Nanobody mutations at the surface of a Shimia CopC domain protein

The binder covered a patch of beta strands on a CopC domain-containing protein from Shimia, along with neighboring loops and a stretch of helix. This surface mixed hydrophobic side chains with polar and charged ones.

Target sequence: MKFLATILSGALLTAGAAGAQEFNCTFPKQGVNSWIRGQIIVKFDPATQTASVFDSLINQEFGAPIAAKVSTNNDKRLTVRWRLRNVQTRLGFAPSIDYTLSYLKQTGQANANAIAPLVDEPTRSPFSPGQYSAGGSCAPR

Starting nanobody (VHH): QVQLVESGGGLVQVGGSLRLSCVVSGSVGLLYSMGWYRQAPGKRREMVADITVFGTATYAGSVKGRFTISRDNAKKTSYLQMNNVKPEDTGVYYCRLESDGDYWGQGTQVTVSS

Modelled complex:
Amino acid sequence: MKFLATILSGALLTAGAAGAQEFNCTFPKQGVNSWIRGQIIVKFDPATQTASVFDSLINQEFGAPIAAKVSTNNDKRLTVRWRLRNVQTRLGFAPSIDYTLSYLKQTGQANANAIAPLVDEPTRSPFSPGQYSAGGSCAPR
Amino acid sequence: QVQLVESGGGLVQVGGSLRLSCVVSGSVGLLYSMGWYRQAPGKRREMVADITVFGTATYAGSVKGRFTISRDNAKKTSYLQMNNVKPEDTGVYYCRLESDGDYWGQGTQVTVSS
């Protein structure tokens, strides 16, 4: 990338600031229509201990980030959770879908899980538990 | 197909103000970060300001306190309010969108005259 990418060092310097942090989380095996999308951006505000999330599905449904619950935040791990309702995708329809994203700060590794127990996926077995997972990584912006 | 269209450039006197706008159109998935870069003749393109969908703004030191970036998510538009402009602010200003890829506008000329 050009020298302008190194000028984004202002974003790198946010790692030392007490202000809000934004993490770019990627899940490379996830397709554009998956229930867990290939890119999920997480904002964490240490001053308020609050989080919000943004991905292409949230953008489709809301046009803006939504609040996420912080279930774990310590020196090793940040875990956030959110729920979407009445979600229509090319895969099917989910009346409710619960997401969990966990990020390991030391390694950058991330796992995302989604539980959609009443999901209607016409091309899937009717006995599917509506459970999805993806492995990936997060990096500070 | 994603398009970024800048507007609002032109001639402005030293100490004056100018507002740039960038509208994103087309099929775009993730409107994460919208920003402004500039390039003066004979110089490298440099970041001026950037704002994420969360509202987090970052500024180059040379413009902090004088320029303000904002965005309207419903209109897919970012704004750069340039106040107290200096000759050093002269250059071509490019809109940037960080999304499922990197997208750039065509640029708009800003010329600061004394």

Numbering is sequential along each chain and follows no antibody scheme. All structures and binding outcomes here were predicted by computer, not measured.

At the start, the target's Glu22 accepted hydrogen bonds from the binder's Tyr32, Thr52 and Thr56. The target's Arg141 formed hydrogen bonds with the binder's Tyr32 and Ser33, and salt bridges with its Asp50 and Glu98. The binder's Leu30, Val53 and Phe54 lay across an area that included the target's Ile41, Phe54 and Pro65. Each variant was made from, and compared with, the best design so far, called the baseline. All mutations were in the binder.

1. Y32R+F54E+D100N probably left the binder holding the target far less tightly. The model could not place this variant reliably. Two aromatic rings that had rested on the target's Glu22 and Ile41 were replaced by charged groups, which plausibly cost more than changing the binder's Asp100, a residue that only grazed the target's Gln39. The starting design remained the baseline.

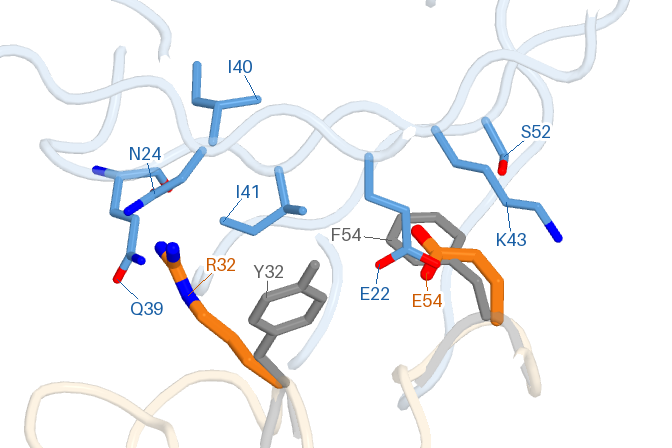
F54E and Y32R are laid onto the earlier pose, with old side chains in gray, new ones in orange, and target residues including Glu22, Ile41 and Lys43 in blue. Here and below, any dashes link polar atoms that lie close in one sampled model; the text follows the consensus of the predictions, so the two can differ.

2. For F54E alone, the model expected binding to fall steeply, and it found no dependable pose. The binder's Phe54, in CDR2, had nestled among the target's Glu22, Ile41, Lys43, Ser52, Val53 and Pro65. Glutamate lacks a broad nonpolar face and is costly to remove from water, and the nearby lysine apparently could not compensate.

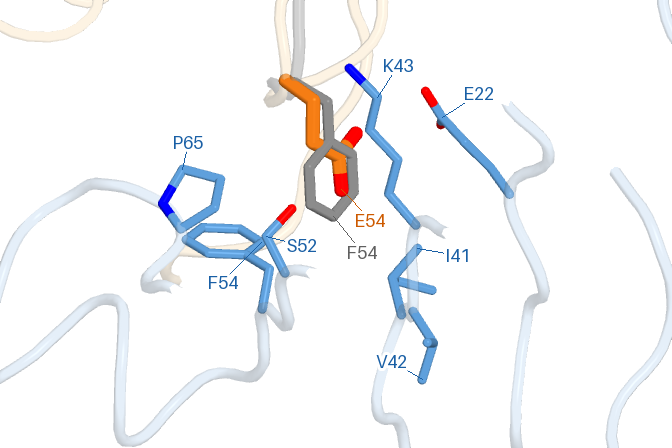
F54E is overlaid on the earlier pose beside the target's Glu22, Ile41, Lys43 and Pro65.

3. Modeling suggested that, upon Y32Q+T56K+R96F, the binder lost much of its affinity. No convincing complex emerged. In CDR1, Tyr32 had both hydrogen bonded to and leaned against the target's Glu22 and Arg141, and glutamine offered polar groups without a ring. The binder also gave up Thr56, another partner of Glu22, and Arg96, which had no lasting target contact. Their effects could not be separated.

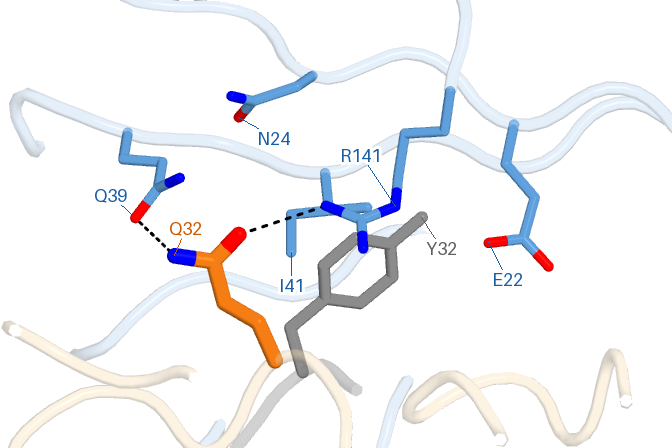
Y32Q is shown with the target's Glu22, Asn24, Gln39, Ile41 and Arg141.

4. T52V+T56A+S99L most likely made binding much weaker, and the binder's placement became uncertain. Both CDR2 threonines had hydrogen bonded to the target's Glu22, whereas Ser99 in CDR3 only brushed the target's Gln39. Valine and alanine have no hydroxyl, so the target's carboxylate may have been left short of partners.

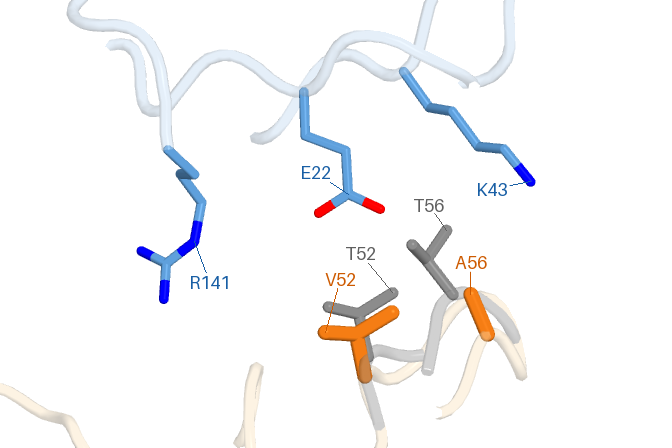
T52V and T56A are shown near the target's Glu22, Lys43 and Arg141.

5. For T52W+F54M+R96W, the model predicted a large drop in binding and gave no trustworthy arrangement. Tryptophan may have crowded the place where the binder's Thr52 met the target's Glu22 and Arg141. Methionine kept binder position 54 hydrophobic but exchanged a flat ring for a flexible chain. Either change, or the one at position 96, could have contributed.

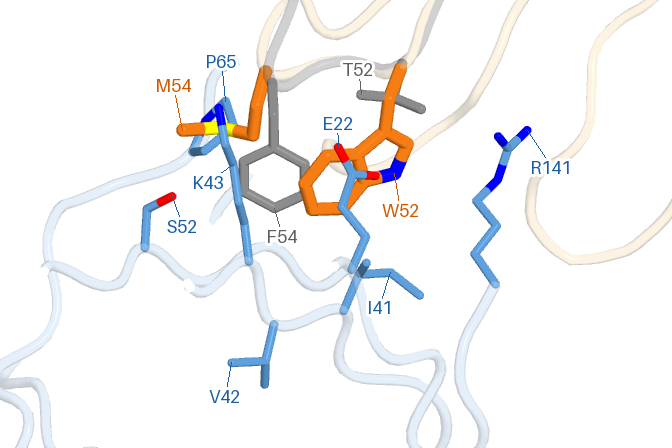
F54M and T52W are laid onto the earlier pose among the target's Glu22, Ile41, Lys43, Pro65 and Arg141.

6. Modeling indicated that L30I+D50E+T56S cost the binder a great deal of affinity. The new contacts could not be established. The binder's Leu30 had lain against the target's Gln39, Phe54 and Asp55, while its Asp50 and Thr56 had engaged the target's Arg141 and Glu22, respectively. Each mutation preserved chemical class, which suggested that branching or reach mattered at one or more of these sites.

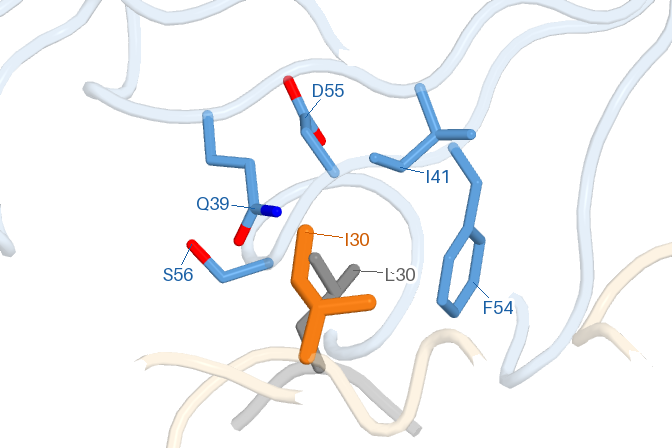
L30I is shown beside the target's Gln39, Ile41, Phe54, Asp55 and Ser56.

7. With L31F+Y32E+R96L, the binder probably bound far more weakly. The model settled on no clear pose. The binder's Leu31 and Arg96 had made little or no target contact, so Y32E was the likeliest cause, though it was not isolated. It removed a ring and would have put a negative charge beside the target's Glu22.

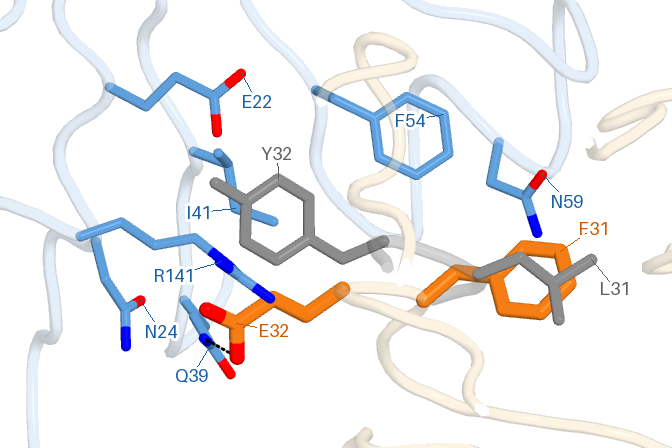
Y32E and L31F are shown with target residues including Glu22, Ile41, Phe54 and Arg141.

8. For Y32P, the model expected binding to fall sharply, and the complex became poorly defined. Proline could reproduce neither tyrosine's hydrogen bonds to the target's Glu22 and Arg141 nor its broad ring surface. It also restricts the backbone and may have distorted CDR1.

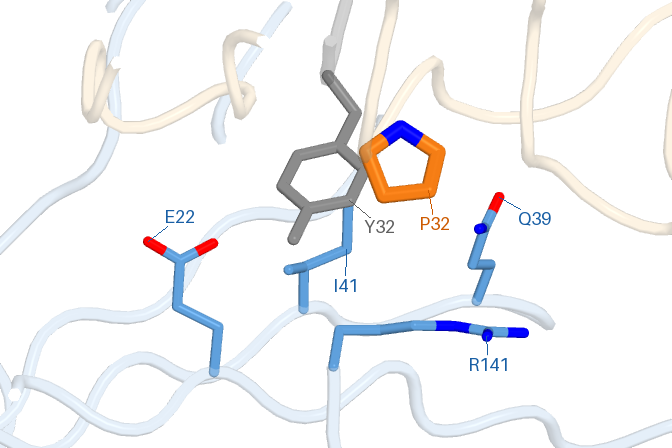
Y32P is shown near the target's Glu22, Gln39, Ile41 and Arg141.

9. Modeling suggested that, upon L31S+T58R+E98L, the binder roughly retained its affinity. The pose shifted, and neither Ser31 nor Leu98 of the binder kept a steady hold on the target. The target's Arg141 lost its salt bridge to Glu98 and now lay against the binder's Arg58, despite their like charges, but it gained a backbone hydrogen bond with the binder's Thr56. Gains and losses may have canceled. The starting design stayed the baseline.

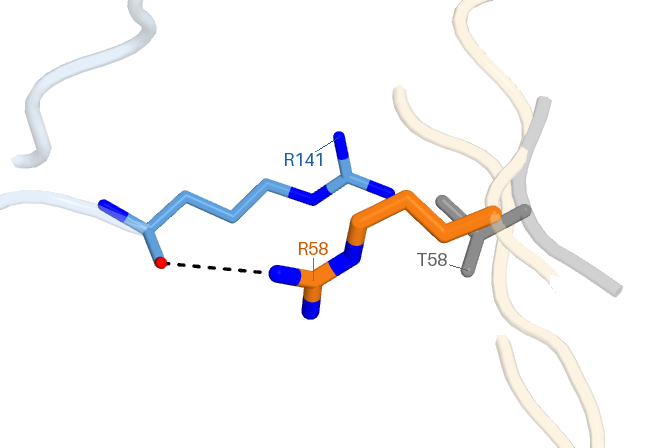
T58R is shown next to the target's Arg141.

10. T52W by itself probably left the binder attached far less tightly. No reliable pose was found. The small threonine had fitted against the target's Glu22 and Arg141 while hydrogen bonding to the former. A bulky indole presumably could not occupy the same space or make the same bond.

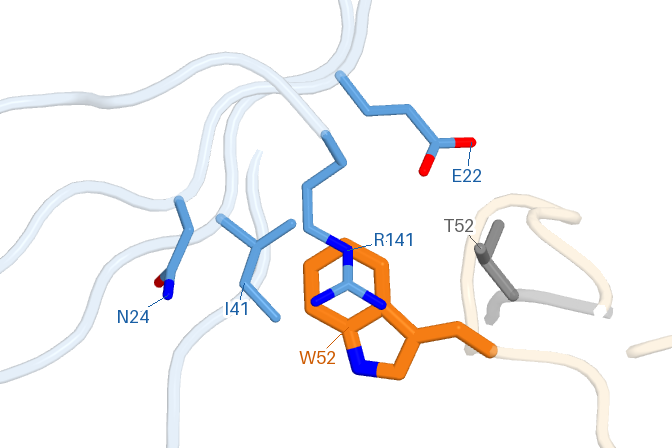
T52W is shown with the target's Glu22, Asn24, Ile41 and Arg141.

11. For V28G+L30H+F54L, the model anticipated much weaker binding and could not position the binder with confidence. The binder's Val28 had no persistent target contact, though glycine might have loosened its loop. Histidine made position 30 more polar next to the target's Phe54, and leucine offered less surface at binder position 54. Poorer hydrophobic packing was a reasonable, unproven explanation.

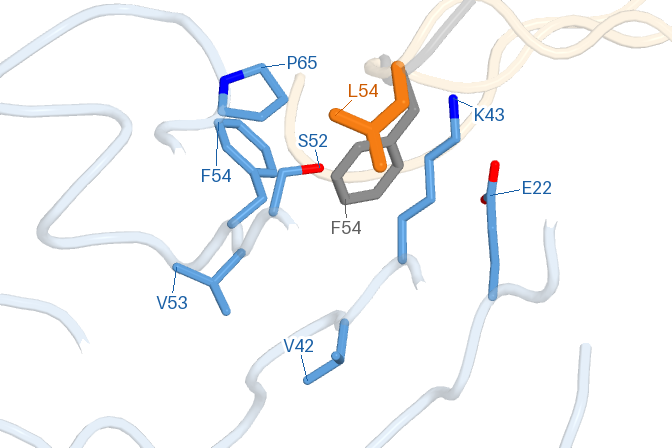
F54L is overlaid on the earlier pose near the target's Glu22, Lys43, Ser52, Phe54 and Pro65.

12. Modeling suggested that, upon G29I+Y32W+T56P, the binder gained affinity. Its Trp32 kept a hydrogen bond to the target's Glu22 and lost the one to Arg141, but still lay against both and Ile41 while also reaching Asn24. The binder's Phe54 newly met the target's Phe54. Meanwhile, binder position 29 lost its backbone hydrogen bond to the target's Asn59, and position 56 lost its bond to Glu22. Wider aromatic packing may have outweighed these losses, although no mutation was tested alone. This variant became the baseline.

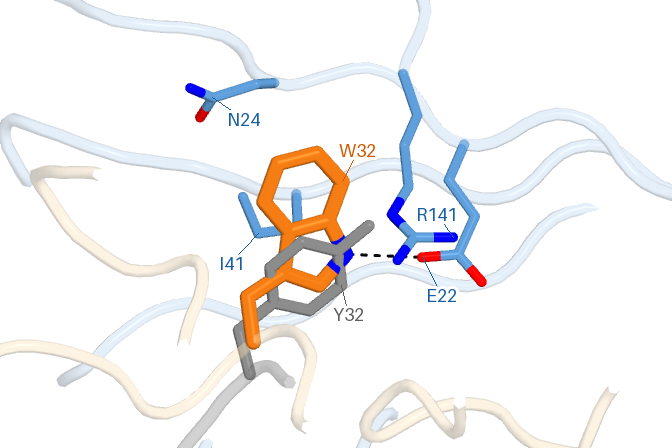
Y32W is shown among the target's Glu22, Asn24, Ile41 and Arg141.

13. E98L probably left the binder gripping the target more tightly. In CDR3, a salt bridge to the target's Arg141 gave way to leucine resting against that same residue. The binder's Leu30 also gained contact with the target's Ser56, and its Trp32 with the target's Phe23. Arginine offers packing surface as well as charge, and leucine may have used it without the cost of dehydrating a carboxylate. The same mutation had made no steady contact in variant 9, so its value seemed to depend on context. It was carried into the baseline.

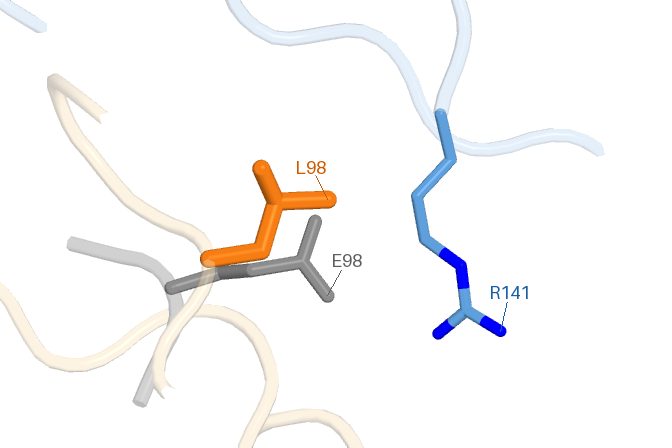
E98L is shown beside the target's Arg141.

14. For V28I+W32Y+L98V, the model expected binding to fall a long way. Back at binder position 32, tyrosine kept the hydrogen bond to the target's Glu22 but packed only against Ile41. The shorter Val98 no longer reached the target's Arg141 and merely skimmed Asn24. The binder's Leu30 lost the target's Ser56, and position 28 still made no steady contact. Shrinking both side chains that covered Arg141 plausibly explained the decline, and the baseline was kept.

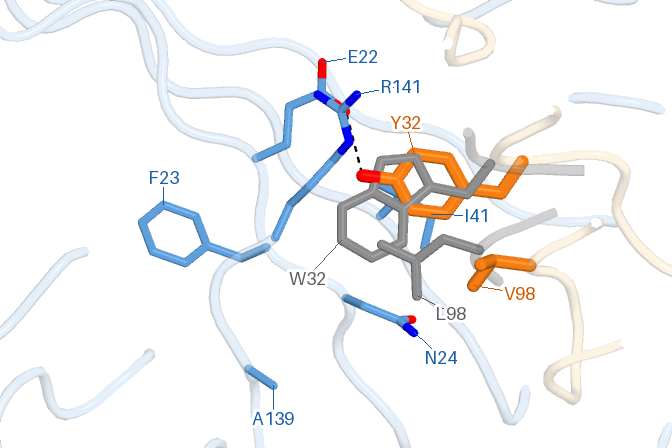
W32Y and L98V are shown with target residues including Glu22, Phe23, Asn24, Ile41 and Arg141.

15. Modeling pointed to higher affinity upon I29S+L30F+V53I. The binder's Phe30 kept leucine's contacts with the target's Gln39, Ile41, Phe54, Asp55 and Ser56, and extended to Asn59 in the helix. Its Ile53 met the target's Phe54 and Pro65 as valine had, Ser29 made only glancing contact, and Trp32 lost touch with the target's Phe23. The larger surface at position 30 was a plausible source of the gain, but was not isolated. All three mutations entered the baseline.

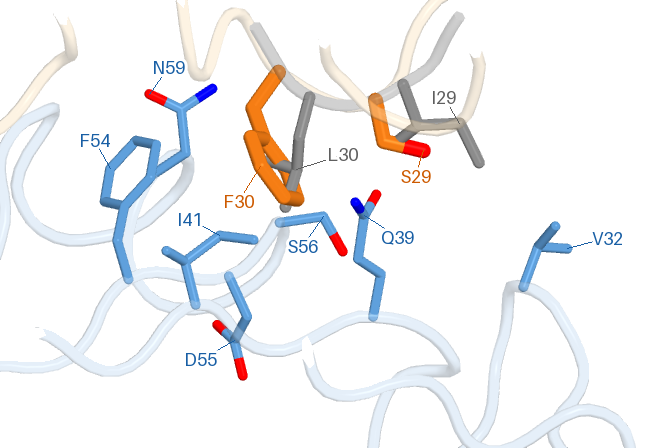
L30F and I29S are shown near the target's Gln39, Ile41, Phe54, Ser56 and Asn59.

16. S33D probably weakened binding greatly, and it left no well-defined complex. The binder's Ser33 had hydrogen bonded to the target's Arg141, which might seem to invite an acid. However, the binder's Asp50 already paired with that arginine, and the target's Glu22 lay nearby, so another carboxylate may have brought repulsion or crowding. Serine was retained.

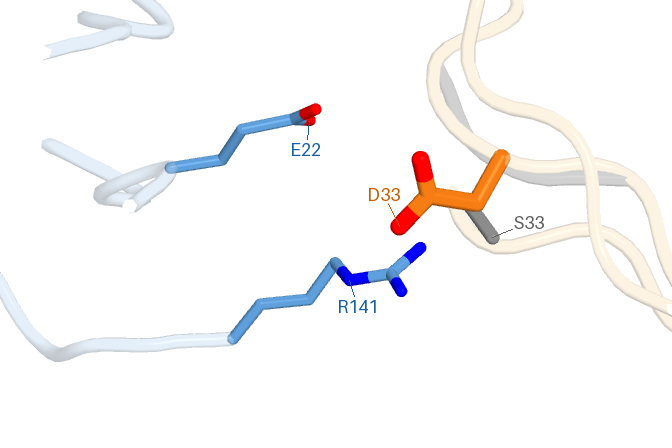
S33D is laid onto the earlier pose beside the target's Glu22 and Arg141.

The best design overall was variant 15, which differed from the start by G29S+L30F+Y32W+V53I+T56P+E98L. It was predicted to bind far better than the starting nanobody, with a confidently modeled interface.

Final sequence: QVQLVESGGGLVQVGGSLRLSCVVSGSVSFLWSMGWYRQAPGKRREMVADITIFGPATYAGSVKGRFTISRDNAKKTSYLQMNNVKPEDTGVYYCRLLSDGDYWGQGTQVTVSS

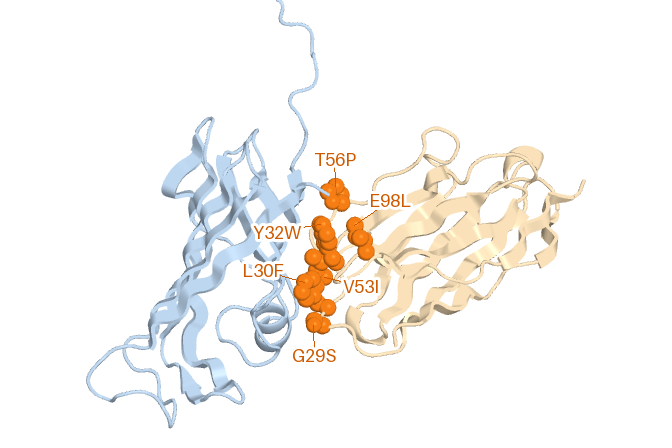
The whole final complex is shown with the target in pale blue, the binder in pale orange, and side chains that differ from the start as orange spheres.

Taken together, the predictions favored broad aromatic side chains on the binder: Phe30 between the target's strands and helix, Trp32 over the target's Glu22, Asn24, Ile41 and Arg141, and Phe54 across the strands beside the target's Pro65. Aliphatic residues completed the cover, with the binder's Ile53 against the target's Phe54 and Pro65, and leucine preferred to glutamate at position 98, although Leu98 was not among the final model's main contacts.

The favored designs also kept short polar partners for the target's charges, namely Thr52 for Glu22, and Ser33 and Asp50 for Arg141. In the final model, the binder's Gly55 and Ser99 added backbone hydrogen bonds to the target's Lys43 and Gln39, while the original hydrogen bonds from binder positions 29 and 56 appeared dispensable. The predictions argued most directly against an acid at binder position 33 or 54, proline at 32 and tryptophan at 52. Less directly, since the evidence came from combined mutations, they disfavored every other nonaromatic residue tried at 32 or 54.